Changing an antibody against ThiS, variant by variant

The target is the sulfur carrier protein ThiS from Verrucomicrobiota.

Target sequence: MSIQLNGKPHPLTAPITLSALLESLGLGGKPVVAELNGQPVLPRNFPSSQIQPGDSLEIITLAAGG

Starting antibody Fv, numbered sequentially along each chain: VH: QVQLQESGPGLVKPSETLSLTCTVSGGSISRGLYLWGWIRQPPGKGLEWIGSIFVVGIAHYNPSLKSRVTISVDTSKNQFSLKMNSMTAADTAVYYCARSSFVAHPSDPFRRSAYPDYWGQGTLVTVSS VL: QSALTQPPSVSGAPGQRVAISCTGSSALIGADSLFHWYQQLPRTAPKLLIYGNSKRASGVPDRFSGSQSGTSASLVITGLQPEDEADYFCQSNLPGTNVQVFGTGTKVTVL

All structures and binding outcomes here are computed predictions, not measurements.

1. Heavy-chain R112K, in CDR-H3, is predicted to bind much better than the starting design. Lysine keeps arginine's salt bridge to target E58 and its packing against target I60, while heavy-chain G32 gains a backbone-to-backbone hydrogen bond with target G38. The smaller charged group may let the loops settle more favorably, though the local contacts do not explain so large a gain. This variant becomes the baseline, the design on which further changes are made.

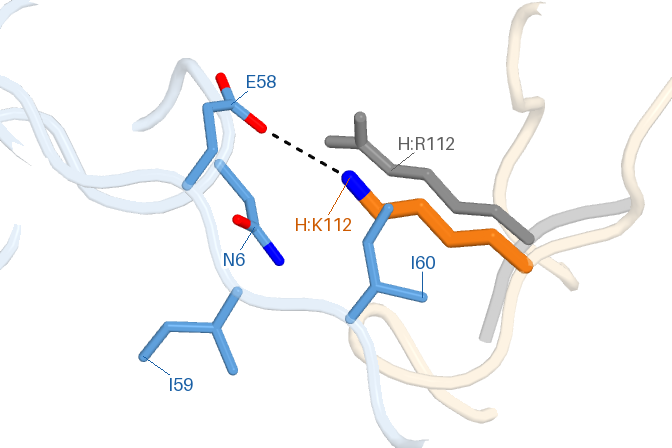
Heavy-chain R112K near target N6, E58, I59 and I60, with the old side chain gray, the new one orange and target residues blue. The close-ups each come from a single predicted structure, whose polar contacts are dashed; only those that persist from model to model count as bonds in the text.

2. Heavy-chain F110S, also in CDR-H3, is predicted to bind much worse. Phenylalanine nestles among target L5, N6, L25, L27 and I59, and its backbone hydrogen-bonds with target T61. Serine only grazes N6 and T61, and the bond between heavy-chain G32 and target G38 disappears too. A small polar side chain probably cannot fill this largely hydrophobic patch or hold the backbone in place. F110 stays.

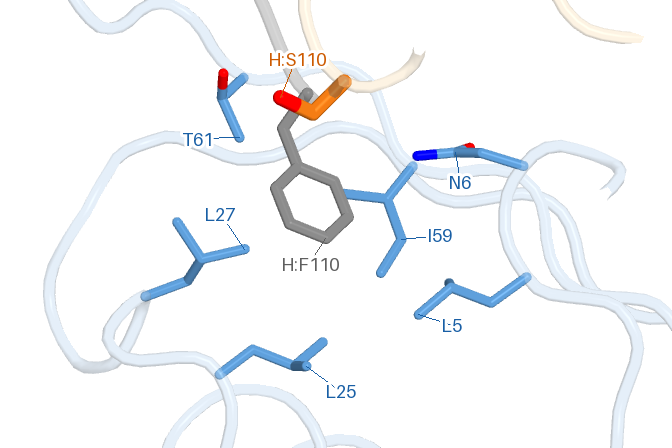
Heavy-chain F110S among target L5, N6, L25, L27, I59 and T61.

3. With heavy-chain V55L in CDR-H2, the antibody is predicted to bind much worse. Both side chains rest against target P40, but heavy-chain L33 loses its contact with target A34. The longer leucine may nudge the neighboring loop out of position, although the contacts shift little for such a large drop. The baseline keeps valine.

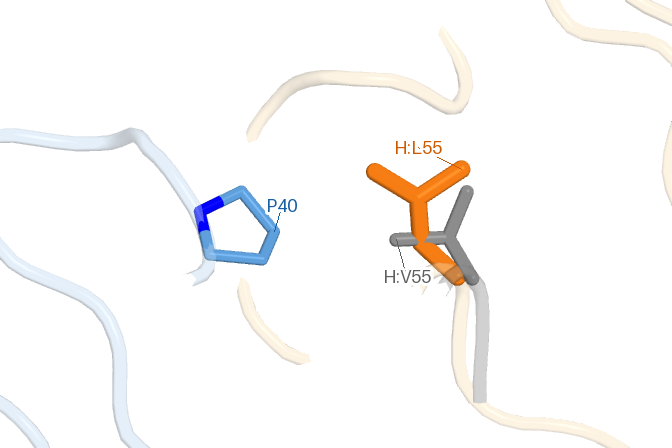
Heavy-chain V55L beside target P40.

4. The CDR-H2 change heavy-chain F54Y is predicted to bind much worse and is dropped. Phenylalanine lies against target V33 and L62, whereas the tyrosine variant cannot be placed reliably on the target. An added hydroxyl might be awkward beside these nonpolar residues, but there are no dependable new contacts to confirm that.

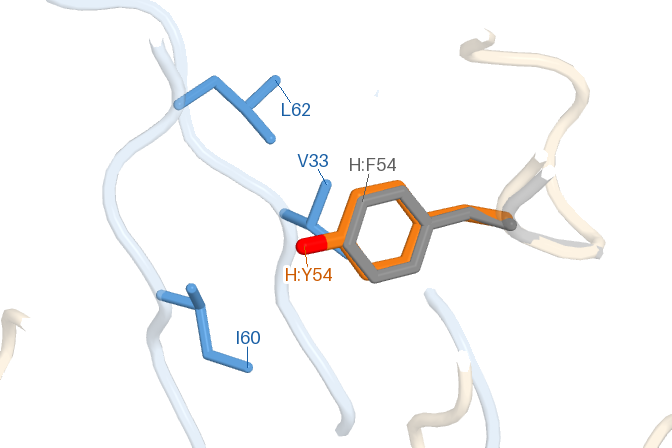
Heavy-chain F54Y near target V33, I60 and L62.

5. Heavy-chain F102H, in CDR-H3, is predicted to bind better. Histidine leans on target I60 just as phenylalanine does, so the contacts leave the gain unexplained. Perhaps a smaller, more polar ring suits the surroundings while still covering the isoleucine. H102 joins K112 in the baseline.

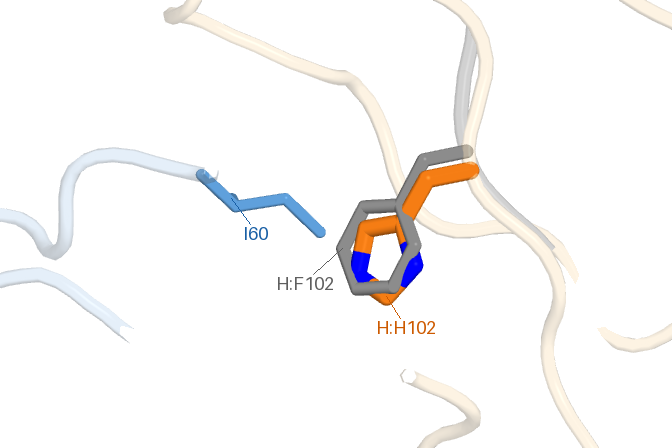
Heavy-chain F102H beside target I60.

6. Heavy-chain F54Y returns on the updated baseline, and here it is predicted to bind about the same. Tyrosine preserves phenylalanine's contacts with target V33 and L62, so the hydroxyl is not always an obstacle. Only heavy-chain F102H separates this variant from variant 4, suggesting either a dependence on context or uncertainty in the earlier prediction. The baseline retains F54.

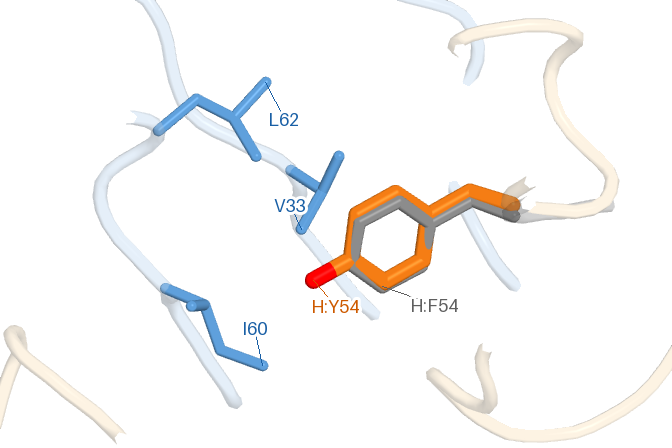
Heavy-chain F54Y on the updated baseline, with target V33, I60 and L62.

7. At the same position, heavy-chain F54L is predicted to bind much worse and is set aside. The ring's packing against target V33 and L62 gives way to a complex whose arrangement is uncertain. Since leucine is also hydrophobic, the site may need the reach and flat face of an aromatic ring.

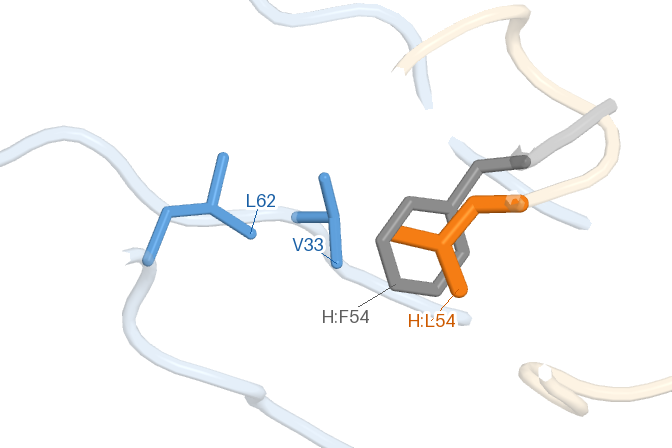
Heavy-chain F54L near target V33 and L62.

8. Heavy-chain R31G, in CDR-H1, is predicted to bind worse. Arginine sits against target G38, while glycine makes only glancing contact with target E35 and G38. Its neighbors suffer too: heavy-chain G32 loses its backbone bond to target G38, and heavy-chain L33 loses contact with target P40. Glycine probably leaves this stretch of loop too flexible. R31 remains.

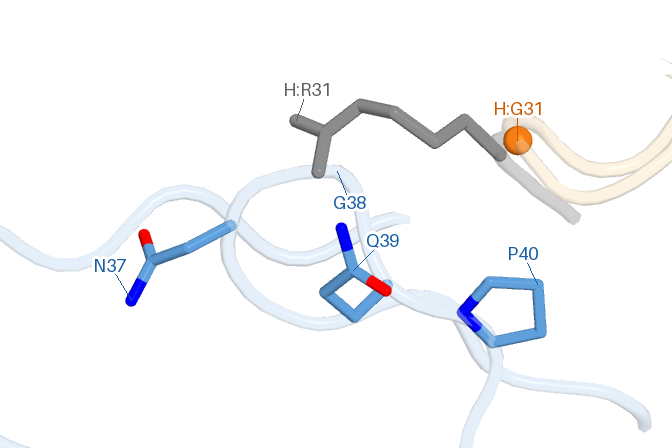
Heavy-chain R31G alongside target N37, G38, Q39 and P40.

9. A variant combining heavy-chain S30V in CDR-H1 with heavy-chain V56K in CDR-H2 is predicted to bind much worse. In the baseline, S30 just brushes target Q39 and P40, while V56 fits against target P40 and L42. The variant yields no trustworthy binding arrangement. Placing a charge against that nonpolar surface is a plausible cause, but the effects of the two changes cannot be separated. Neither is kept.

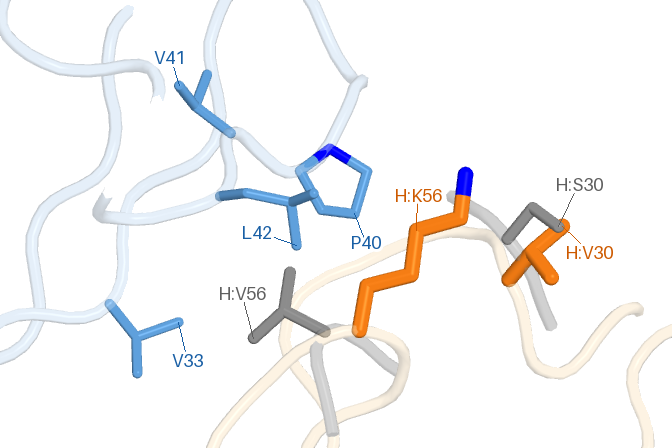
Heavy-chain V56K and S30V with target V33, P40, V41 and L42.

10. Together, heavy-chain H60F in CDR-H2 and light-chain L28N in CDR-L1 are predicted to bind better. Histidine hardly reaches target L62, whereas phenylalanine packs against both L62 and G66 in the target's C-terminal tail. Light-chain N98 also gains packing and a hydrogen bond with target A63. Light-chain position 28 makes no consistent target contact before or after. A closer hold on the tail may explain the gain, but neither change is tested alone, and both enter the baseline.

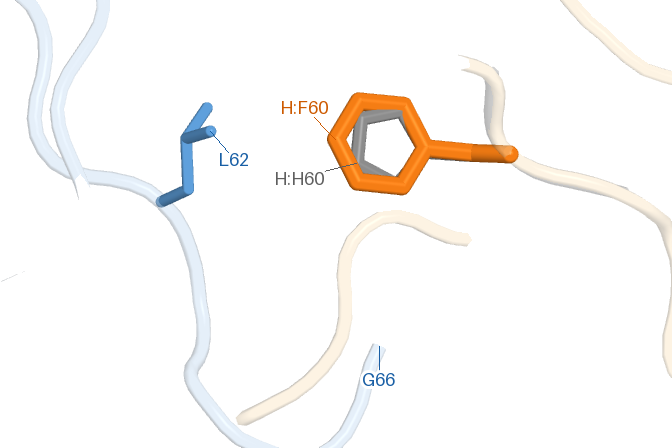
Heavy-chain H60F beside target L62 and G66.

11. Heavy-chain L33H, in CDR-H1, is predicted to bind much worse. Leucine spans the target's strands, touching V33, A34, E35, E58 and I60. Histidine adds a hydrogen bond to target E35 but gives up V33 and A34. The new polar contact apparently cannot repay the loss of a close hydrophobic fit, and leucine stays.

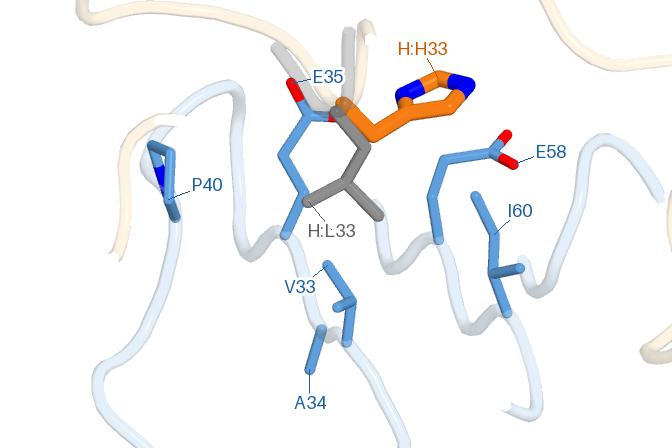
Heavy-chain L33H among target V33, A34, E35, P40, E58 and I60.

12. With heavy-chain L33G, the antibody is again predicted to bind much worse. Glycine has no side chain to replace leucine's packing across the target's strands, and no reliable pose emerges. Together with the histidine result, this suggests that the position needs nonpolar bulk. The baseline is unchanged.

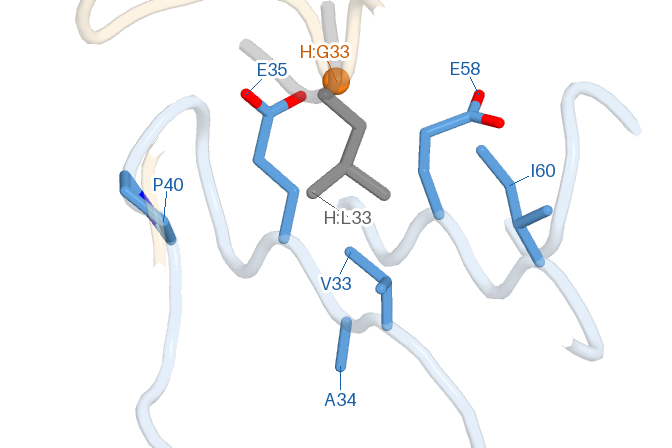
Heavy-chain L33G with target V33, A34, E35, P40, E58 and I60.

13. Next door in CDR-H1, heavy-chain G32P is predicted to bind much worse. Glycine's backbone hydrogen-bonds to target E35 and G38, while proline only packs against target E35 and P40. Heavy-chain R31 gains a salt bridge to E35 but loses target N37 and G38, and heavy-chain V55 comes off P40. Proline lacks a backbone NH and restricts loop shape, which likely breaks up this network. G32 is retained.

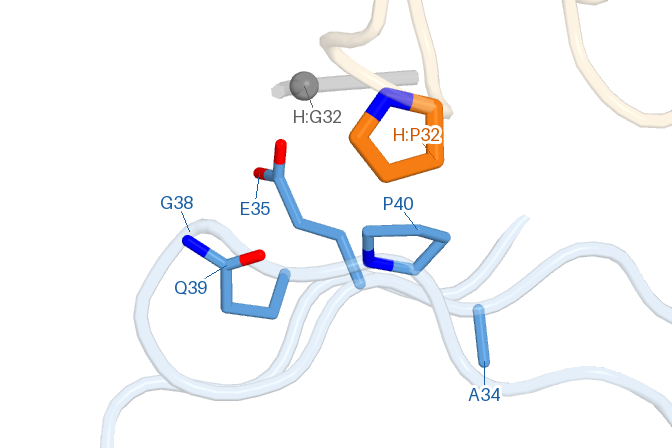
Heavy-chain G32P near target A34, E35, G38, Q39 and P40.

14. Light-chain G96R, in CDR-L3, is predicted to bind about as well as the baseline and is not adopted. Glycine skims target A63, and arginine does little more, skimming A63 and A64. These alanines offer no charged partner, so the long side chain probably has little to gain here.

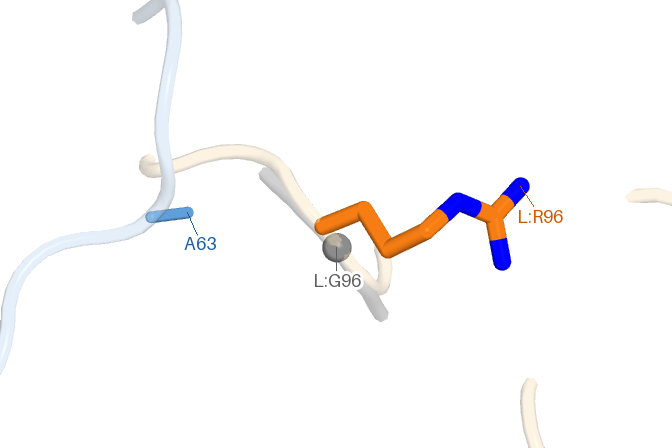
Light-chain G96R beside target A63.

15. Back in CDR-H2, heavy-chain F54K is predicted to bind much worse. Phenylalanine covers target V33 and L62, but the lysine variant's placement is too uncertain to assign contacts. A flexible, charged side chain seems a poor substitute on this nonpolar patch, consistent with the ring preference suggested by leucine. F54 stays.

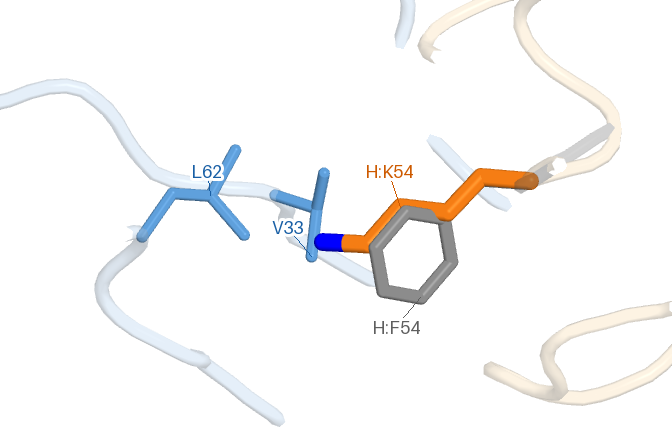
Heavy-chain F54K laid onto the earlier design's pose, with target V33 and L62.

16. Light-chain N98G, in CDR-L3, is predicted to bind worse. Asparagine rests on target A63 and hydrogen-bonds to its backbone, while glycine makes no lasting contact. Heavy-chain R31 also loses its hydrogen bond to the backbone of target N37. The asparagine amide appears to help secure the target's tail, and the baseline keeps it.

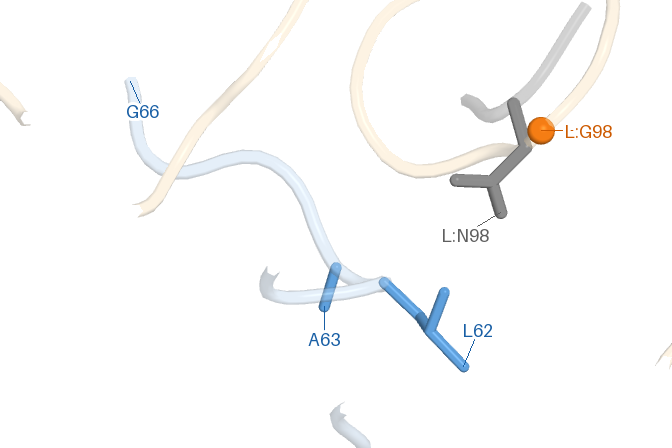
Light-chain N98G near target L62, A63 and G66.

The best design overall is variant 10, which carries heavy-chain H60F, F102H and R112K along with light-chain L28N. It is predicted to bind much better than the starting antibody, and its interface is modelled with confidence.

Final sequence: VH: QVQLQESGPGLVKPSETLSLTCTVSGGSISRGLYLWGWIRQPPGKGLEWIGSIFVVGIAFYNPSLKSRVTISVDTSKNQFSLKMNSMTAADTAVYYCARSSHVAHPSDPFRKSAYPDYWGQGTLVTVSS VL: QSALTQPPSVSGAPGQRVAISCTGSSANIGADSLFHWYQQLPRTAPKLLIYGNSKRASGVPDRFSGSQSGTSASLVITGLQPEDEADYFCQSNLPGTNVQVFGTGTKVTVL

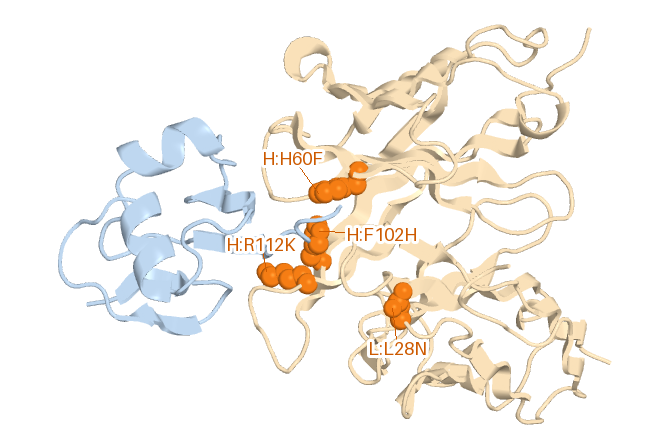
The whole final complex, with the target pale blue, the antibody pale orange and side chains that differ from the start shown as orange spheres.

Against ThiS, the predictions favor closely fitted hydrophobic side chains. Heavy-chain F110 supplies a large ring for the patch around target L5, L25, L27 and I59, and heavy-chain L33 lays nonpolar bulk across the strands. Heavy-chain position 54 favors phenylalanine against target V33 and L62, with tyrosine tolerated in only one of two settings. Near target P40, compact valine is favored at heavy-chain 55 and, less certainly, at 56.

Around that core, the favored polar residues are heavy-chain K112 opposite target E58, heavy-chain H102 on target I60, and heavy-chain R31 and G32 for hydrogen bonds along target E35 to G38. The target's tail is best served by the amide of light-chain N98 and probably by heavy-chain F60, whose benefit is seen only alongside light-chain L28N.

The predictions argue against shrinking the core side chains or swapping them for strongly polar ones, lengthening heavy-chain V55, putting proline at heavy-chain 32, or trimming contact residues to glycine. A new hydrogen bond or salt bridge is not expected to improve binding here if it comes at the cost of the existing fit.